Side-chain preferences of a nanobody modelled against an insect acylphosphatase

The starting design was a 112-residue nanobody (VHH) that sat, in its model, against a helical face of an acylphosphatase from Neoptera. All structures and binding outcomes described here were predicted by computation, and none was measured.

Target sequence: MPKECSNAKLVVLEKESPTHSDEQSENTATMASREIIHVEFEVYGKVQGVFFRKNTVDQASKLKLKGWCMNTPSGTVKGAMEGDAASIREMKHWLANVGSKMSRIDKAEFRNEKSISTFTFPNFSVRH

Starting nanobody: EVQLVESGGGLVQAGGSLRLSCVASGITVSRSLMAWYRQPPGNERDWVATIFRGRLYYADSVKGRFTVSRDNAKNTLYLQMNSLEPEDTATYYCWDTTSDIWGQGTLVTVSS

Computed backbone of the complex, before any changes:
């Protein structure tokens, strides 16, 4: 997240990952592939009725992430995602800045980030 | 110590082109999620473009006109800006997501 919070639209609302998530340059990918990061998200803006959930599933699947997303009654999209640290970082950026073509992202919030030993979801899907 | 140094800004007429450079030290550009941001005068920083591995992402306002790239041998990130408009006037910054380090910025002024 850049220090200029209004334009990045990336908000971290809880503590960072445990120390198991080591971002050392030479071995980061290897350690990330053996460590699974779990994080929950909520995206605000014009994000319902614009294929945001479908594009979230497609992007998450491309990045080998598992989890789910759903529309909320308040007009946001929420969900959870799990995967290696590099993929989680890339997906956070996508949720905060890119989204679906017709969406407008006002902000993205991330909560309950933690290191886990095994995936809790079999794929990435829309939840109802 | 991570350090990012932007260059290549200047004054250009609308419709023109500029290429910005960001020379990095203390990180390896090819292994980093890096982005360009811009700060228009009197405004907050806006995301412009991101590169990570083989994936490129662009803000809608610059898609089709700007291209982000890198030269791994020079450890340098680039932003090619074409068809510039007065609204592109800003200080442009490169950013590394892992270290959360920003460069000092390079000013681009697009005159009509």
């Amino acid at each position: 997240m850049p220090k200029e919070c209004s334009n990045a639209k990336l908000v971290v609302l809880e503590k960072e990952s445990p120390t198991h998530s080591d971002e050392q340059s030479e071995n980061t990918a290897t350690m990330a592939s053996r460590e699974i990061i779990h994080v929950e998200f909520e995206v605000y803006g014009k994000v319902q009725g614009v294929f945001f959930r479908k594009n979230t599933v497609d992007q998450a699947s491309k990045l080998k992430l598992k989890g789910w997303c759903m529309n909320t009654p308040s007009g946001t999209v929420k969900g959870a995602m799990e995967g290696d640290a590099a993929s989680i970082r890339e997906m956070k950026h996508w949720l905060a800045n890119v989204g679906s073509k017709m969406s407008r992202i006002d902000k993205a919030e991330f909560r309950n980030e933690k290191s886990i030993s095994t995936f809790t979801f079999p794929n990435f899907s829309v939840r109802h | 110590e991570v350090q990012l140094v932007e260059s290549g800004g200047g004054l250009v007429q609308a419709g023109g082109s500029l290429r910005l450079s960001c020379v990095a030290s203390g990180i390896t550009v090819s292994r980093s999620l890096m982005a360009w941001y811009r700060q228009p005068p009197g405004n907050e920083r806006d995301w412009v473009a991101t590169i990570f591995r083989g994936r490129l992402y662009y803000a809608d306002s610059v898609k089709g006109r700007f291209t982000v790239s890198r030269d791994n041998a020079k450890n340098t990130l680039y932003l090619q800006m074409n068809s510039l408009e007065p609204e592109d006037t800003a200080t442009y910054y490169c950013w590394d997501t892992t270290s959360d380090i920003w460069g000092q910025g390079t000013l681009v002024t697009v005159s009509s």

Residues were numbered sequentially along each chain, without an antibody scheme. The site centered on the target helix running from Ala86 to Val98. The binder's framework Trp47 and CDR2 Thr50 both hydrogen-bonded to target His93. Also in CDR2, Phe52 lay against target Ala86 and Glu90, Arg55 formed a salt bridge with Glu90, and Tyr57 hydrogen-bonded to Gln59 and Glu90. Leu33 of CDR1 rested on target Arg89 and Glu90, while Thr97 of CDR3 touched Arg89.

The first step combined Phe52Tyr in CDR2 with Asp100Asn in CDR3 and scored far below the starting design, which remained the parent, the best design so far. Phe52 had covered target Ala86 and Glu90, whereas Asp100 had no stable partner. The variant could not be placed reliably, so its contacts offered no explanation.

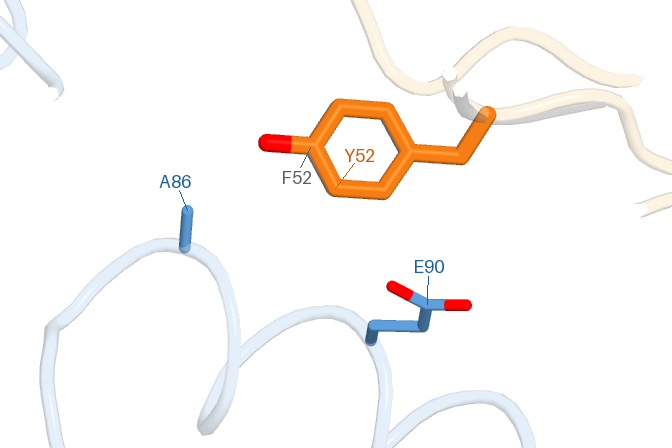
Phe52Tyr overlaid on the parent's pose near target Ala86 and Glu90, with the old side chain gray, the new one orange and target residues blue. Dashes in these pictures mark polar contacts in a single prediction; the description keeps to bonds found in a majority of the models.

Ser32Arg in CDR1, together with Thr97Tyr, Thr98Tyr and Asp100Asn in CDR3, was strongly disfavored by the calculation. Of the original residues, only the threonines had reached the target, both at Arg89. Two bulky rings may have been hard to accommodate there, but the variant's placement was too uncertain to tell.

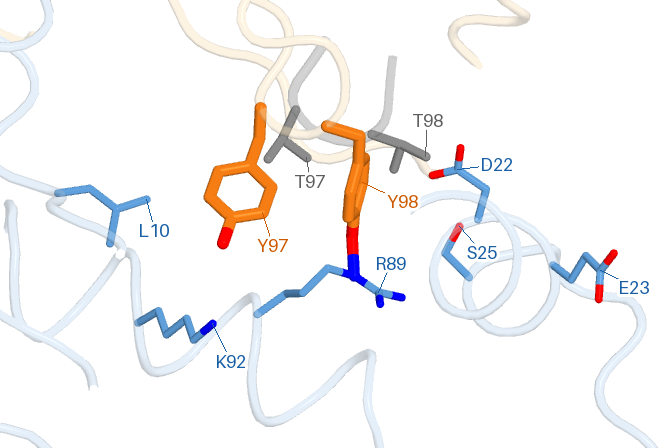
Thr97Tyr and Thr98Tyr, with target residues including Leu10, Arg89 and Lys92.

Pairing Phe52Tyr with Thr98Asp gave a much poorer predicted binder. Thr98 had only grazed target Arg89, and a carboxylate could in principle have paired with that arginine, but no dependable binding mode emerged to support the idea.

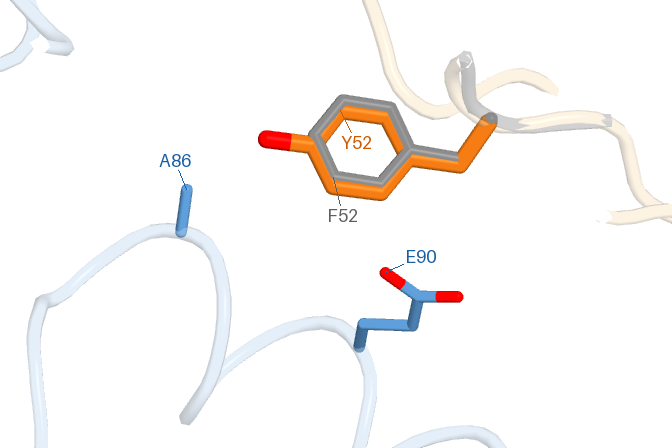
Phe52Tyr superimposed on the parent's pose beside target Ala86 and Glu90.

The next step, Arg31Ser in CDR1 with Trp95Phe in CDR3, scored above the parent and replaced it. Neither position held a persistent target contact before or after, although the nanobody shifted on the target. Removing a charge or shrinking a ring may have acted indirectly, and the two effects could not be separated.

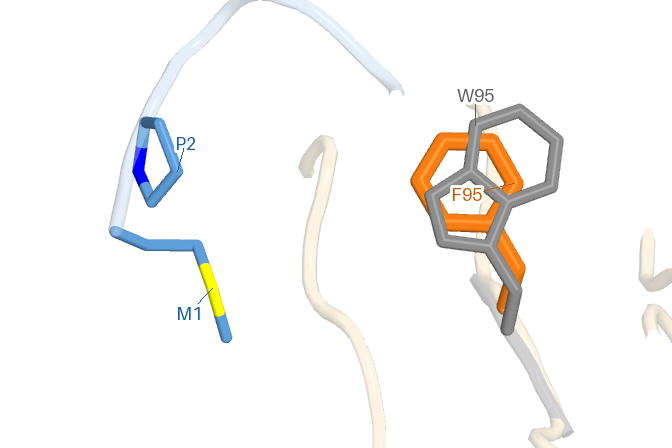
Trp95Phe, shown with target Met1 and Pro2.

Leu33Phe, Phe52Leu, Tyr57Thr and Asp100Ser, spread over all three CDRs, were together predicted to diminish binding greatly. Tyr57 had hydrogen-bonded to target Gln59 and Glu90 while leaning on Trp94 and Val98, a span that threonine probably could not cover. However, Leu33 and Phe52 had also touched the helix, and the variant lacked a reliable pose, so no single swap could be blamed.

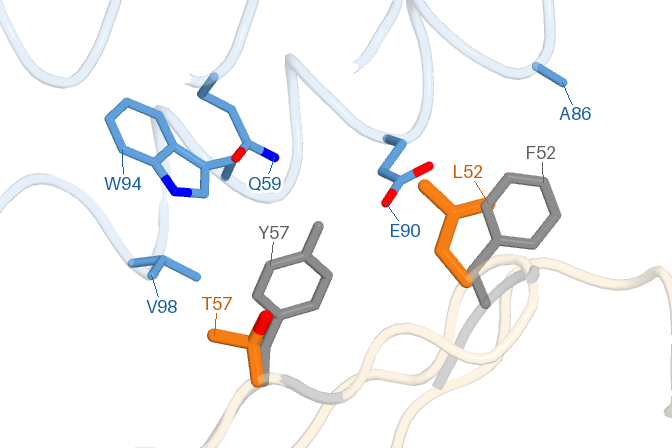
Tyr57Thr and Phe52Leu laid onto the parent's pose, with target Gln59, Ala86, Glu90, Trp94 and Val98.

The single CDR3 swap Phe95Asn was predicted to be beneficial and was carried forward. Like the phenylalanine, Asn95 made no lasting contact with the target, but nearby binder Thr98 gained a hydrogen bond to target Arg89. A smaller, polar residue at the base of CDR3 may have let the loop settle more favorably against the helix.

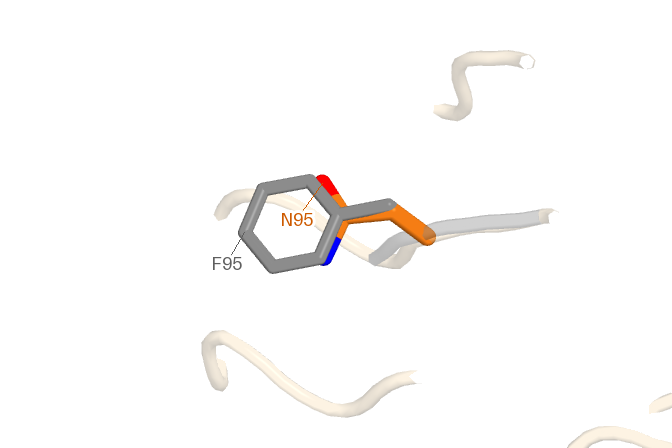
Phe95Asn, with the old binder laid onto the new pose and no target residue near enough to draw.

Phe52Tyr, Thr97Phe, Thr98Asp and Asp100Asn together produced a better predicted binder, which became the parent. Tyr52 kept the ring's contacts with target Ala86 and Glu90 and added a hydrogen bond to Arg89. Whereas Thr97 had by then lost steady contact, Phe97 lay among target Leu10, Arg89, Lys92 and His93, whose aliphatic segments and imidazole suited an aromatic ring. Asp98 replaced the threonine's hydrogen bond to Arg89 with a salt bridge, and Asn100 brushed target Lys3, Ser6 and Asn7.

The pose also moved: binder Arg53 in CDR2 gained a salt bridge to target Glu90, while binder Leu33 lost contact with that glutamate. Three of these swaps had appeared in disfavored variants, so their value presumably depended on Phe97, on the intervening changes at binder positions 31 and 95, or on both.

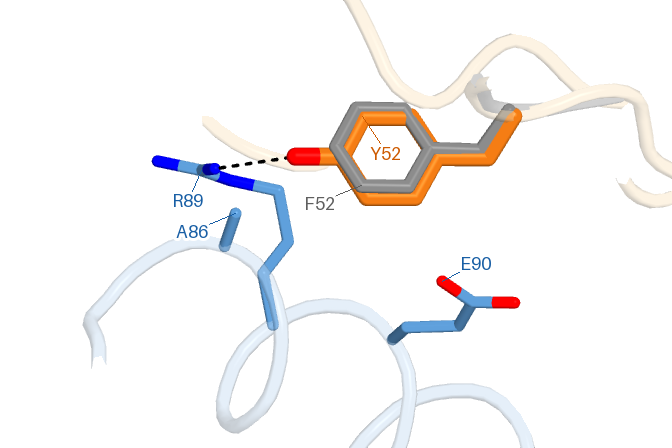
Phe52Tyr near target Ala86, Arg89 and Glu90, with the old binder laid onto the new pose.

Leu33Ala, made alone in CDR1, was predicted to be strongly deleterious. The leucine had lain against target Arg89 and His93, one helical turn apart, and with alanine no trustworthy pose was found. A methyl group was probably too small to fill that space.

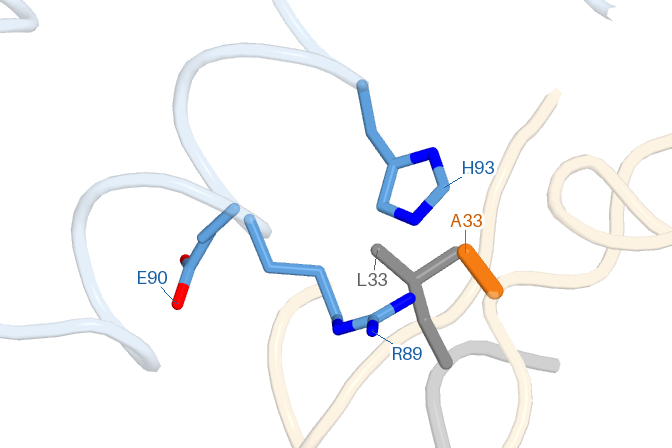
Leu33Ala beside target Arg89, Glu90 and His93.

A variant carrying Leu33Phe, Tyr52Ile, Arg55Leu and Phe97Pro scored far below the parent. The swaps removed the hydroxyl bonded to target Arg89, a charge paired with Glu90 and the ring beside Leu10, and proline also constrained the CDR3 backbone. Any of these changes, or the added bulk at binder position 33, could have mattered, since the new arrangement was unresolved.

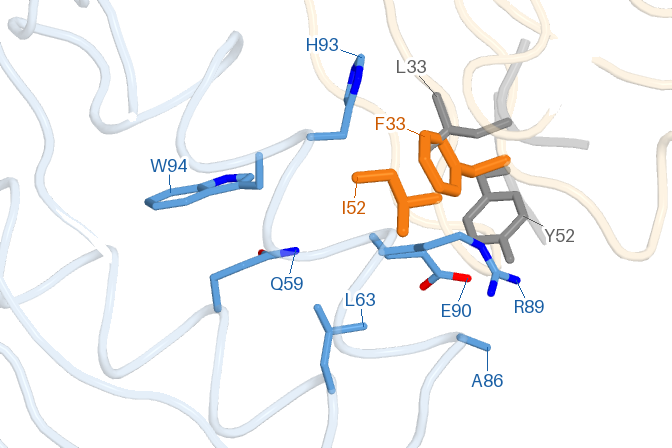
Tyr52Ile and Leu33Phe, with target residues including Ala86, Arg89, Glu90 and His93.

The calculation heavily disfavored the CDR3 pair Asn95Trp and Phe97Trp. This step returned a large ring to a position with no stable target contact and enlarged the one nestled between target Leu10 and the helix. Crowding of the loop was plausible, though no credible pose was available to show it.

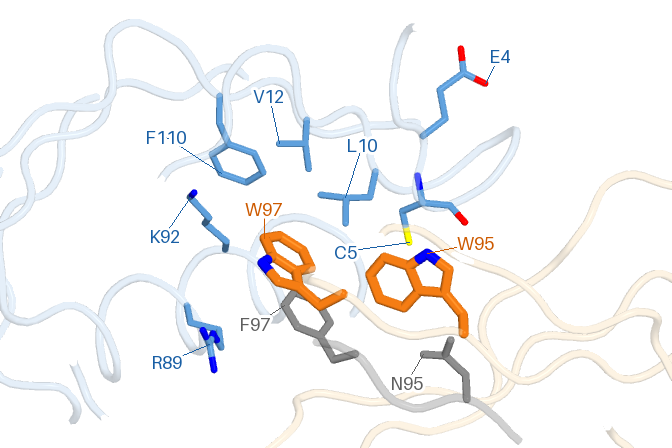
Phe97Trp and Asn95Trp, with target residues including Cys5, Leu10, Arg89 and Lys92.

Leu33Thr, Arg53Phe, Tyr57Arg and Phe97Met made a far poorer predicted binder. All four original residues had touched the helix, with Arg53 and Tyr57 both bonding to target Glu90. The variant could not be positioned with confidence, perhaps because polar and nonpolar contacts were disturbed at once.

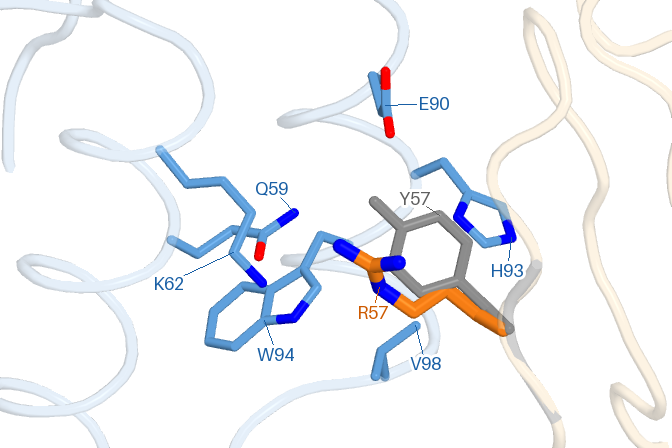
Tyr57Arg overlaid on the parent's pose, with target residues including Gln59, Glu90 and Trp94.

On its own, Leu33Phe scored far below the parent. The ring retained the leucine's contacts with target Arg89 and His93 and added Glu90, but the nanobody moved. Binder Trp47 lost its hydrogen bond to target His93, and binder Tyr52 no longer lay against Ala86 and Arg89. The larger side chain appeared to gain its contact at its neighbors' expense, which, together with the alanine result, suggested a narrow size preference.

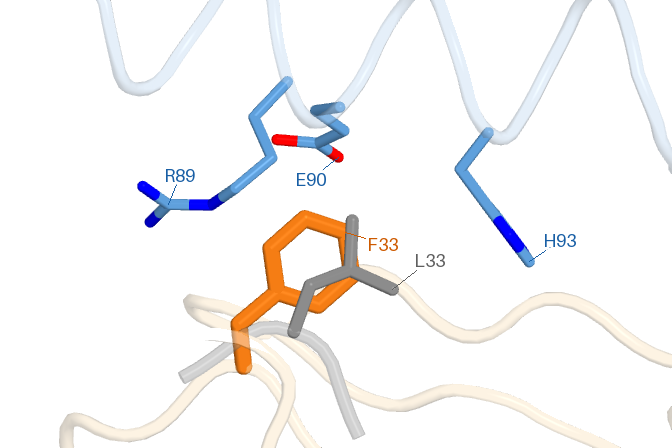
Leu33Phe beside target Arg89, Glu90 and His93.

Thr50Ile and Tyr57Asn in CDR2, combined with Asn95Ile and Asp98Asn in CDR3, were predicted to be highly deleterious. The isoleucine side chain could not reproduce Thr50's hydrogen bond to target His93, Asn57 lacked the tyrosine's reach, and Asn98 had no charge to offer Arg89. Without a reliable pose, these remained chemical inferences.

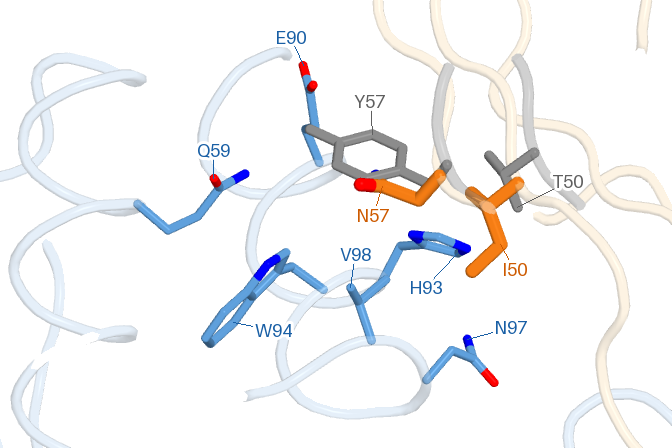
Tyr57Asn and Thr50Ile laid onto the parent's pose, with target residues including Gln59, Glu90 and His93.

The combination of Arg55Leu, Tyr57Phe, Asp98Glu and Asn100Tyr was expected from the calculation to diminish binding sharply. The CDR2 swaps removed a charge paired with target Glu90 and the hydroxyl suited to bonding with Gln59 and Glu90. The CDR3 swaps lengthened Arg89's acidic partner and added bulk near the target's N-terminus. Lost polar contacts offered one explanation, but the variant's orientation was uncertain.

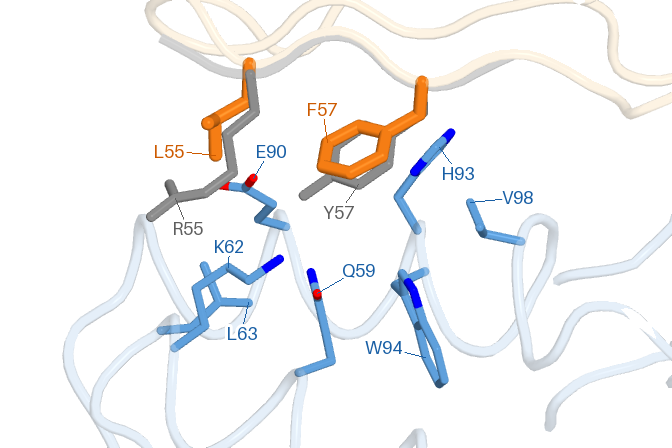
Tyr57Phe and Arg55Leu superimposed on the parent's pose, with target residues including Gln59, Lys62, Leu63 and Glu90.

Tyr52Ala, a lone swap in CDR2, was strongly disfavored by the calculation. Alanine still touched target Glu90 but gave up Ala86 and Arg89, including the hydrogen bond. Neighboring binder Arg53 also lost its contact with Ala86 and its salt bridge to Glu90, and a new hydrogen bond from binder Arg55 to the backbone of target Lys62 did not compensate. The tyrosine thus seemed both to grip the helix and to position its neighbor.

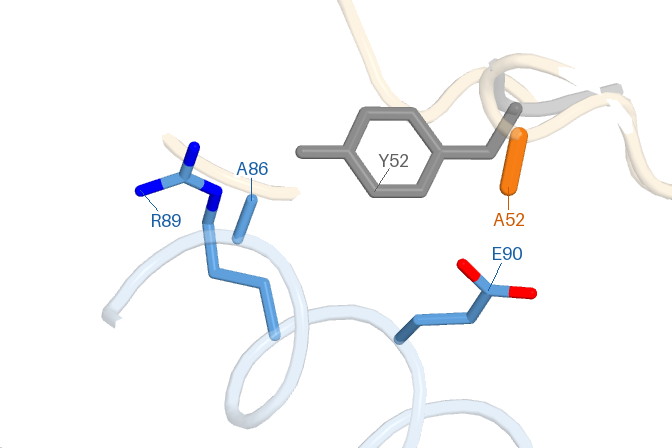
Tyr52Ala with target Ala86, Arg89 and Glu90.

Phe97Trp alone in CDR3 gave a poorer predicted binder. The indole kept target His93 and reached Val11, but lost Leu10, Arg89 and Lys92, suggesting that it did not fit where the phenyl ring had lain. Elsewhere, binder Tyr57 lost contact with target His93, and binder Glu44 came close to the like-charged target Glu4.

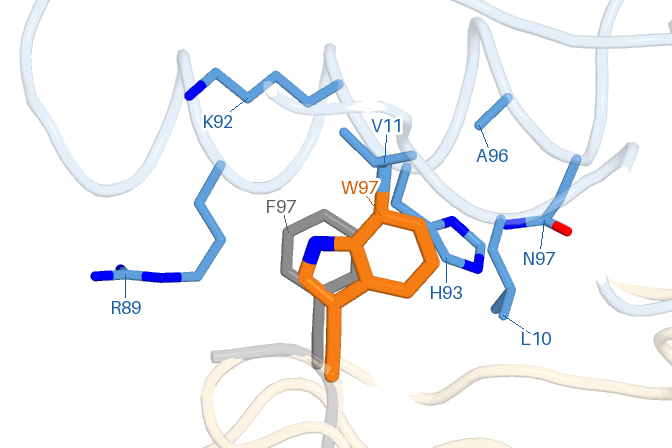
Phe97Trp, with target residues including Leu10, Val11, Arg89, Lys92 and His93.

Thr50Asn and Arg53Phe in CDR2, with Phe97His and Asn100Tyr in CDR3, scored far below the parent. This step altered a hydrogen-bonding partner of target His93, removed a salt bridge to Glu90 and made the ring beside Leu10 more polar. No well-defined complex was obtained, leaving the individual effects unknown.

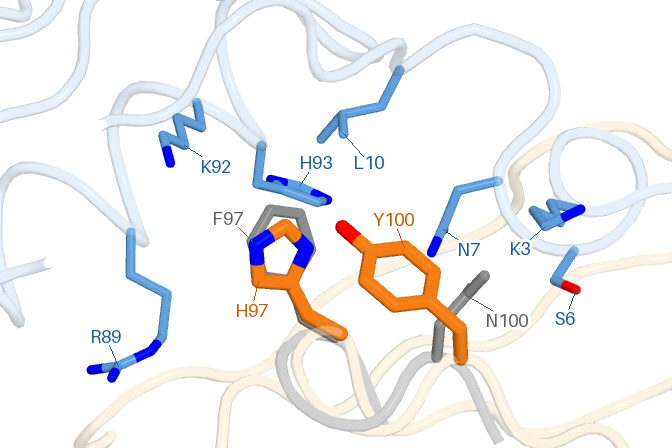
Phe97His and Asn100Tyr overlaid on the parent's pose, with target residues including Ser6, Asn7, Leu10 and His93.

The best design overall was therefore the product of the seventh step, which scored far above the start and had a confidently predicted interface. It differed from the starting nanobody by Arg31Ser, Phe52Tyr, Trp95Asn, Thr97Phe, Thr98Asp and Asp100Asn.

Final nanobody: EVQLVESGGGLVQAGGSLRLSCVASGITVSSSLMAWYRQPPGNERDWVATIYRGRLYYADSVKGRFTVSRDNAKNTLYLQMNSLEPEDTATYYCNDFDSNIWGQGTLVTVSS

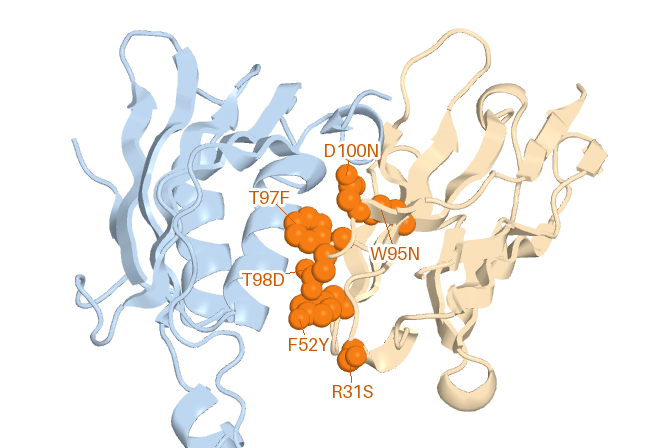
The final complex, with the target pale blue, the binder pale orange and side chains differing from the start as orange spheres.

Taken together, the predictions favored a binder that gave target Arg89, Glu90 and His93 complementary partners. Arg89 was met by an acid, Asp98, and a hydrogen-bonding aromatic, Tyr52. Glu90 was held by the basic Arg53 and Arg55 and by Tyr57, and His93 by hydrogen bonds with Trp47 and Thr50. Binder Leu33 and Phe97 supplied closely fitted nonpolar surface, while framework Tyr37 and Trp102 hydrogen-bonded to target Asn7 and Ser6, respectively.

Single swaps gave the firmest guidance. On the binder, the calculation preferred leucine to alanine or phenylalanine at position 33, tyrosine to alanine at 52, phenylalanine to tryptophan at 97, and asparagine to phenylalanine at the non-contacting position 95. Support for the residues at 50, 53, 55, 57 and 98 came only from contacts and combined swaps. The predictions argued against shrinking or enlarging the side chains already fitted to the helix and, less directly, against removing the charges and hydroxyls around them.